Client: What is the starting design, and how does it sit?

Consultant: It is a nanobody against a pilin gene-inverting protein from Alphaproteobacteria, possibly a single domain of it. All structures and binding outcomes here come from computation, not experiment.

Client: The target reads: MLFEATGSYDSCLRRALAAAAIPFARVNPARARDFARATGRLAKTDAIDAQMLAAMARSLRPACTSTPSLEREALARLHKRRDQLVLMRKQERTRLVAIDDPIIIEDIEAHIAWLAKQIAEIERQISALIKASAQLTEDQTLLRSIPGIGPVAAATLSALMPELGCLSPKSVAAMAGLAPFNVDSGQFRGRRIIKGGRRRVREALYMAAVSAIRSAHRFAQIYKAMINAGKPAKVAIIAIARKILVTANAIIRDKKPFHP

The nanobody, numbered sequentially rather than by an antibody scheme, reads: QVQLQESGGGLVQAGGSLRLSCAASGSSLKFFIMGWYRQAPGKEREFVATIFEQGITLYADSVKGRFTISRDNAKNTVYLQMNSLKPEDTAVYYCAVDDGDDFDFDDEDEYWGQGTQVTVSS

Folding the sequences together gives this model.
């Protein structure tokens, strides 16, 4: 994976995909037409074309040099499925609290056990996908060096923040929805992306911030200082989540692990 | 609107214990962060302890190991167990809660109790 110039945001990743597909598109004009339409619009047919383009990109480059954007899309699909299963398990756990009937309790507990098994299987597939990519492995190692970022948070950032390392600190914070207001950085697009992707990224960064406050004295001191200065607790957590994101952006850009 | 009712304050000898509680009431509230703060006469309000919905806790260095924060999410109640009390713990203790969605950081409402007096005699 290569970082584009600072002025390249979402289109940075799309241009990398287009560049990887250019040799194939020149051979088949019909597929070039389909690929030219694929910017931001995917139907079932376009999804099949995307899988075919990913396979061709692997064949045009050694497996160890596969384009990170194609692997990141696969990672995003697996991560989305994991999130769906986790939500289903949470819903069943909530129902279980209110139920006294032993027959219904047993039925719900069996479903929770099945969901846990499926979640573990998806997590194995995510781990395998990461291990098969030198770039994703390096990124995960770098991200997990940050206090508070565990395997799930690191995978979420890789899957849902493909621009990580490519953006200014202000732009990356705005894209995740961690700035005080939605700041338009000029190249920022996709109202649809903002609603879906930003919430899950914010959730991961929130969990990372709370964990970092527990596990790292420096982050605990930052939190305490803001609280003692009169900031609301949510404002303090948002500030720490933003620091973690900006740190992650710098670490991926510079390819250097976190140092306290 | 959220209303906070603190209880459990009072006079206690040094080395003694108190348990503060703060019950939050209001329609359809889910508290993300709950905490305790204190203010001694002539001093600024200071942080004592925080508990997050996930159960993770954080303490001021001056109370770590002596105080324990806990919460009951079903009752929207936060507790502060205070052990090995010292005269310097004498203050008005306030609870504070942040309402809102766990993952919607655009809502920054914070609510405070009226405070409960804790006095530790030597």

Consultant: Its CDR2 and framework cover a helical target surface including Val210, Tyr223 and Ile227, while CDR3 lies along the target's Arg202, Tyr206 and Lys234. Each design makes one nanobody substitution in the template, the best sequence so far.

Client: What about glutamate 110 to asparagine? This CDR3 residue rests on the target's Pro232.

Consultant: Predicted affinity is lower. No reliable pose emerges, so I can only infer that glutamate's reach or charge matters.

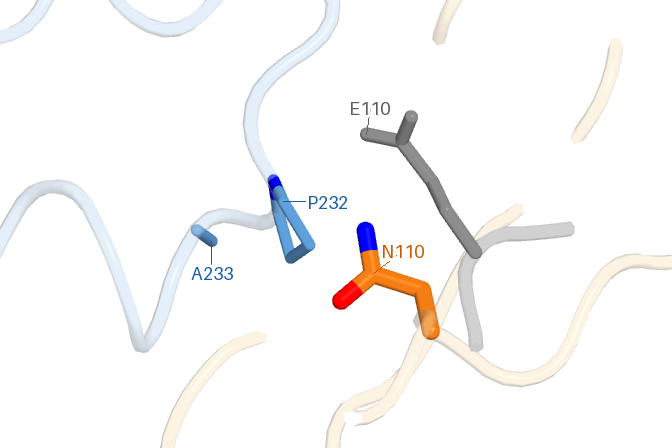
Glutamate 110 to asparagine near target Pro232 and Ala233, with the old side chain gray, the new orange and target residues blue. Each close-up shows one of several predicted models, with close polar atoms joined by dashes; the description keeps to bonds found in a majority of the models.

Client: And glutamine 54 to tyrosine, where CDR2 meets the target's Met207?

Consultant: That is expected to be a weaker binder. Its placement is uncertain, but a rigid ring may fit less easily than flexible glutamine.

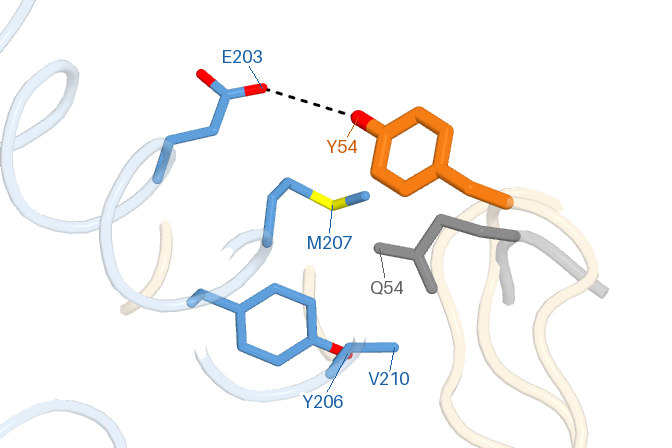
Glutamine 54 to tyrosine, with target Tyr206, Met207 and Val210.

Client: Glycine 100 in CDR3 only grazes the target's Lys234. What does glycine 100 to proline do?

Consultant: It is computed to be highly unfavorable, with no dependable pose. Proline restricts the backbone, and the loop may need glycine's freedom.

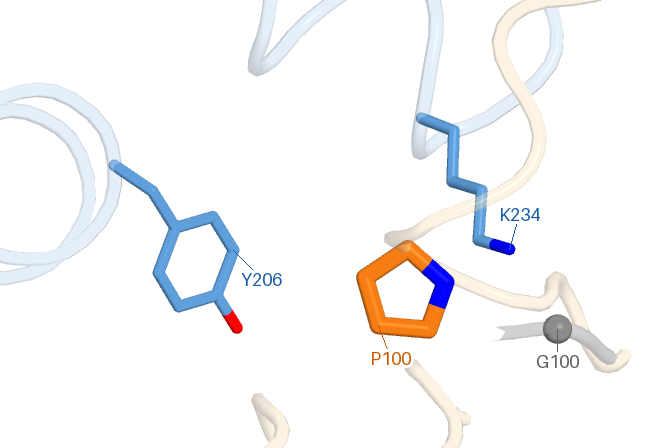
Glycine 100 to proline, overlaid on the template's pose, with target Tyr206 and Lys234.

Client: How about isoleucine 33 to threonine? This CDR1 residue lies against the target's Ala233 and Lys234.

Consultant: Predicted affinity is much lower. The binding geometry is unresolved, though a smaller, polar side chain plausibly suits this nonpolar contact poorly.

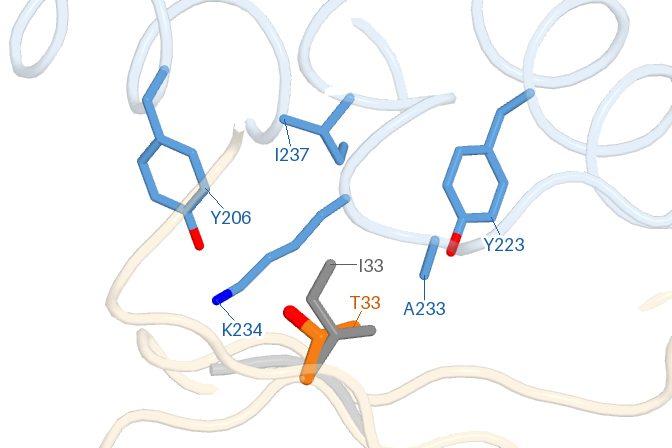
Isoleucine 33 to threonine, overlaid on the template's pose, with target Ala233, Lys234 and Ile237.

Client: What of aspartate 101 to phenylalanine, in CDR3? The aspartate brushes the target's Arg199 and Lys234.

Consultant: This is expected to be a stronger binder and becomes the template. The ring packs against the target's Glu203. Nanobody Phe103 gains packing with target Arg202, while nanobody Ile33 loses target Lys234. An underused charge has probably been traded for useful contact surface.

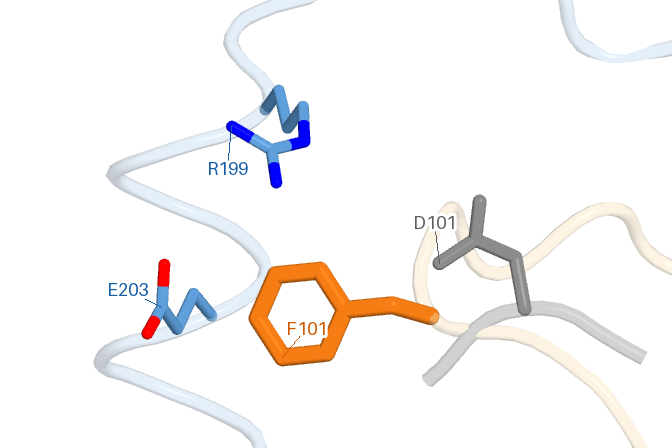
Aspartate 101 to phenylalanine, with target Arg199 and Glu203.

Client: And phenylalanine 32 to leucine, where CDR1 leans on the target's Tyr206?

Consultant: Predicted affinity is higher, so this is carried forward alongside Phe101. Leucine keeps the Tyr206 contact. Packing against target Arg202 passes from nanobody Phe103 to Phe105, and nanobody Glu108 reaches target Val235. The smaller side chain may let CDR3 settle differently.

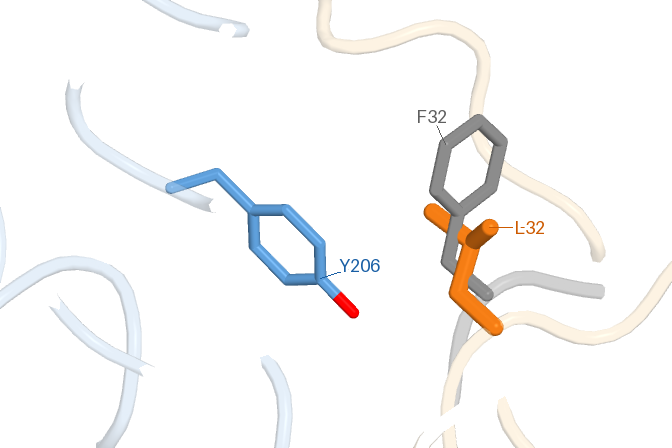
Phenylalanine 32 to leucine beside target Tyr206.

Client: At that same Tyr206 contact, what about leucine 32 to arginine?

Consultant: It is expected to be a much weaker binder, and no convincing pose appears. A long, positively charged side chain may be hard to accommodate near this arginine- and lysine-rich surface.

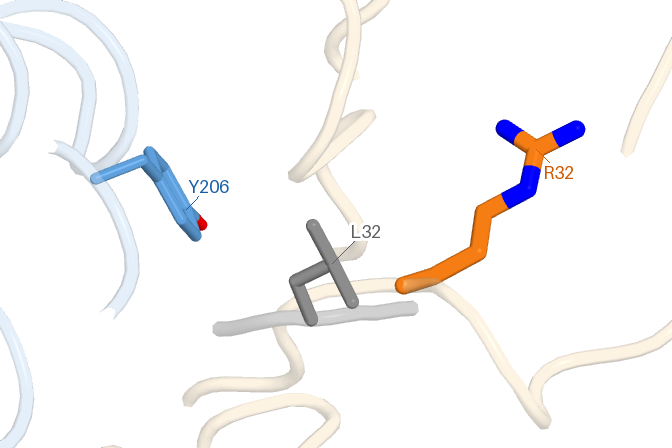
Leucine 32 to arginine beside target Tyr206.

Client: Phenylalanine 105 in CDR3 touches the target's Leu178, Arg202, Lys234 and Ile238. How does phenylalanine 105 to leucine fare?

Consultant: The substitution is computed to be unfavorable. Leucine keeps only Ile238 and picks up target Ile194. Nanobody Asp98 gains contact with target Lys234, but nanobody Phe103 and Glu108 lose target Arg199 and Val235, respectively. The broad ring likely fills this site better.

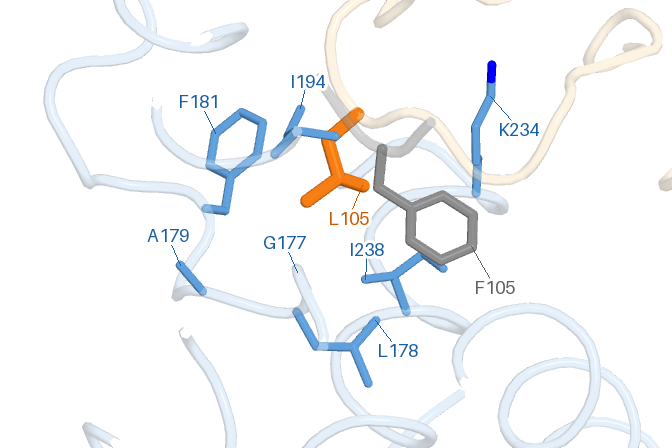
Phenylalanine 105 to leucine, with target Leu178, Ile194, Lys234 and Ile238.

Client: What happens with leucine 32 to aspartate, again against the target's Tyr206?

Consultant: Predicted affinity is far lower. Aspartate hardly reaches Tyr206, and CDR3 contacts shift, with nanobody Phe103 losing its backbone hydrogen bond to target Arg202. Taken with arginine, this suggests either charge is poorly tolerated here.

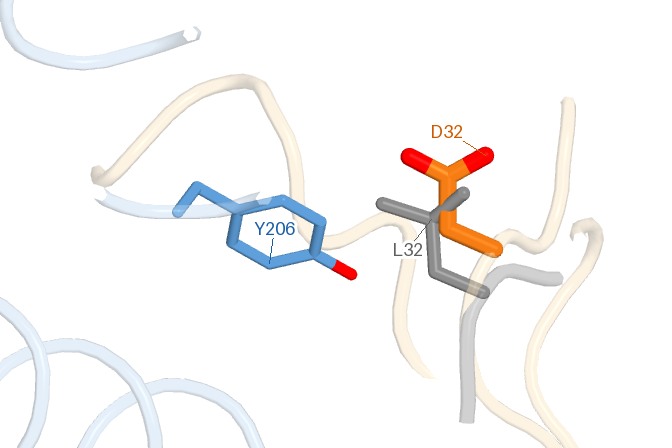
Leucine 32 to aspartate beside target Tyr206.

Client: And aspartate 104 to glycine? This CDR3 aspartate forms a salt bridge with the target's Arg202.

Consultant: That is computed to be strongly unfavorable. Glycine loses the bridge and merely skims target Lys195. Other contacts go too, including nanobody Asp99's salt bridge to target Lys234, so the aspartate may also steady the loop.

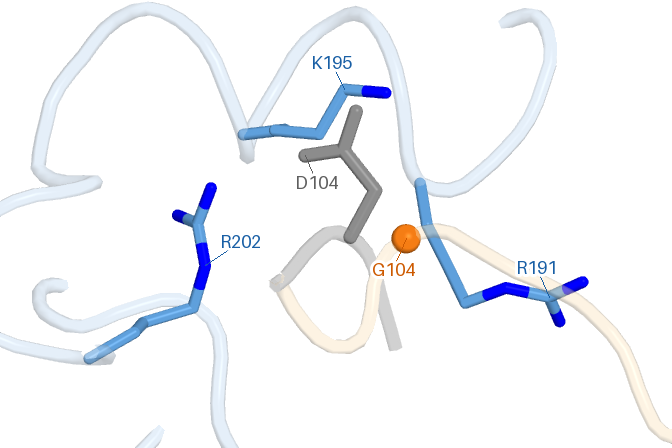
Aspartate 104 to glycine, with target Lys195 and Arg202.

Client: Isoleucine 56 in CDR2 sits against the target's Val210 and Arg214. What about isoleucine 56 to aspartate?

Consultant: Expect a far weaker binder, for which the prediction offers no trustworthy pose. Aspartate could in principle pair with arginine, but nonpolar packing against valine and arginine's carbon chain seems more valuable.

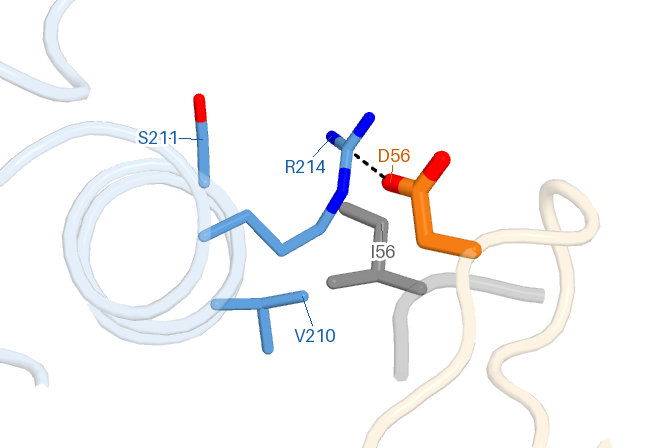
Isoleucine 56 to aspartate, with target Val210 and Arg214.

Client: How does leucine 32 to glutamine affect the contact with target Tyr206?

Consultant: Predicted affinity is about unchanged, and the template keeps leucine. Glutamine makes only faint contact with Tyr206, and nanobody Phe103 loses target Arg199. Close packing at position 32 thus seems dispensable, with moderate size and neutrality mattering more.

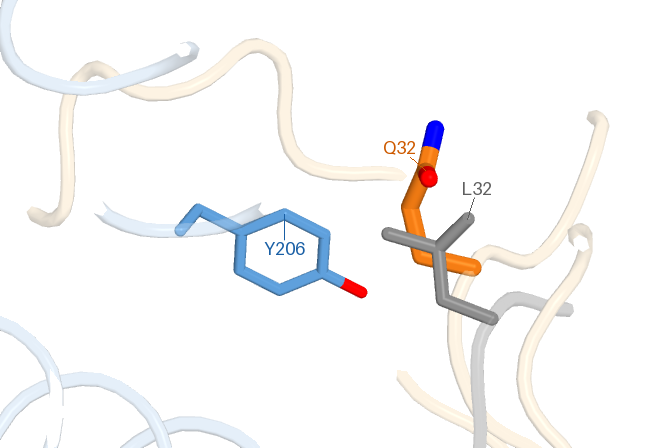
Leucine 32 to glutamine beside target Tyr206.

Client: And isoleucine 33 to tyrosine? In this template, the isoleucine contacts the target's Ala233.

Consultant: It is computed to be very unfavorable, and the complex cannot be placed with confidence. Considering threonine too, the site probably wants a nonpolar side chain of about isoleucine's size.

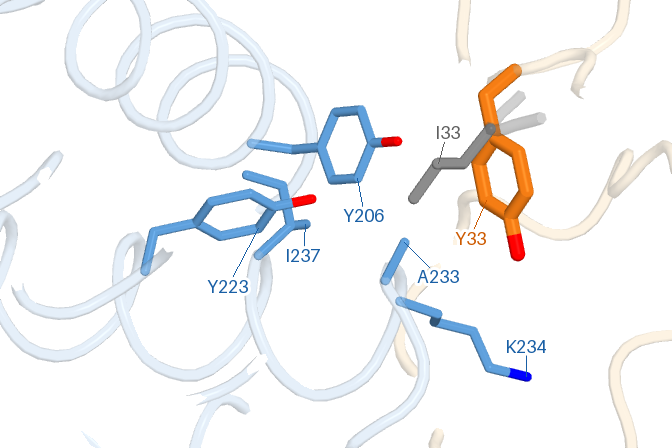
Isoleucine 33 to tyrosine, with target Tyr223, Ala233 and Ile237.

Client: What about aspartate 106 to threonine, where CDR3 lightly touches the target's Phe181 and Lys195?

Consultant: The substitution is computed to be roughly neutral, so aspartate stays. Threonine makes no consistent target contact, suggesting this position contributes little.

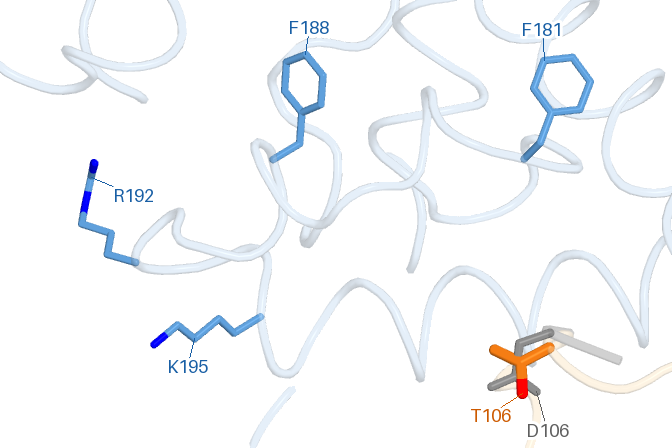
Aspartate 106 to threonine, with target Phe181 and Lys195.

Client: Which design comes out best overall?

Consultant: The one combining aspartate 101 to phenylalanine with phenylalanine 32 to leucine. Its predicted affinity is much higher than the starting design's, with moderate confidence in the interface. In this complex, nanobody Phe101 lies against target Lys234.

Its sequence is: QVQLQESGGGLVQAGGSLRLSCAASGSSLKFLIMGWYRQAPGKEREFVATIFEQGITLYADSVKGRFTISRDNAKNTVYLQMNSLKPEDTAVYYCAVDDGFDFDFDDEDEYWGQGTQVTVSS

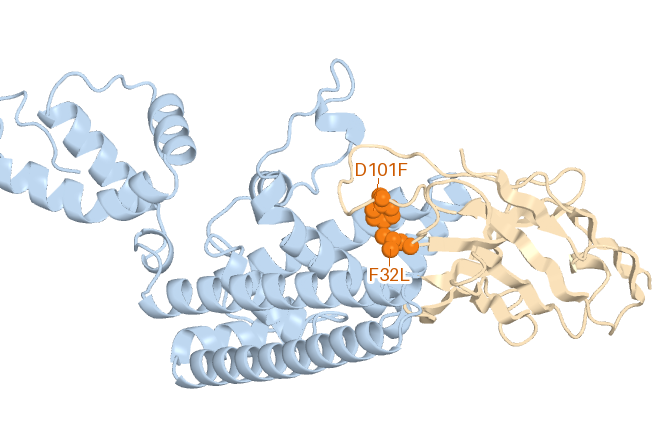
The final complex, with the target pale blue, the nanobody pale orange and the substituted side chains as orange spheres.

Client: So what does this target want from a binder?

Consultant: The predictions favor nonpolar packing combined with well-placed acidic groups. Nanobody Ile33 suits target Ala233, and Ile56 suits target Val210 and Arg214. Nanobody Phe52 and Leu58 cover target Ile213 and Tyr223, while framework Tyr37 and Phe47 cover target Ile227, though these four positions are untested.

In CDR3, the predictions favor phenylalanine at 101 and 105, glycine at 100, glutamate at 110, and aspartate at 104 facing target Arg202. Nanobody Asp99, Asp102 and Asp107 add modelled salt bridges to target Lys234 or Arg199. Position 32 does best with a medium-sized, uncharged residue. The substitutions to avoid are charge at 32 or 56, threonine or tyrosine at 33, tyrosine at 54, proline at 100, and the smaller side chains tried at 104, 105 and 110.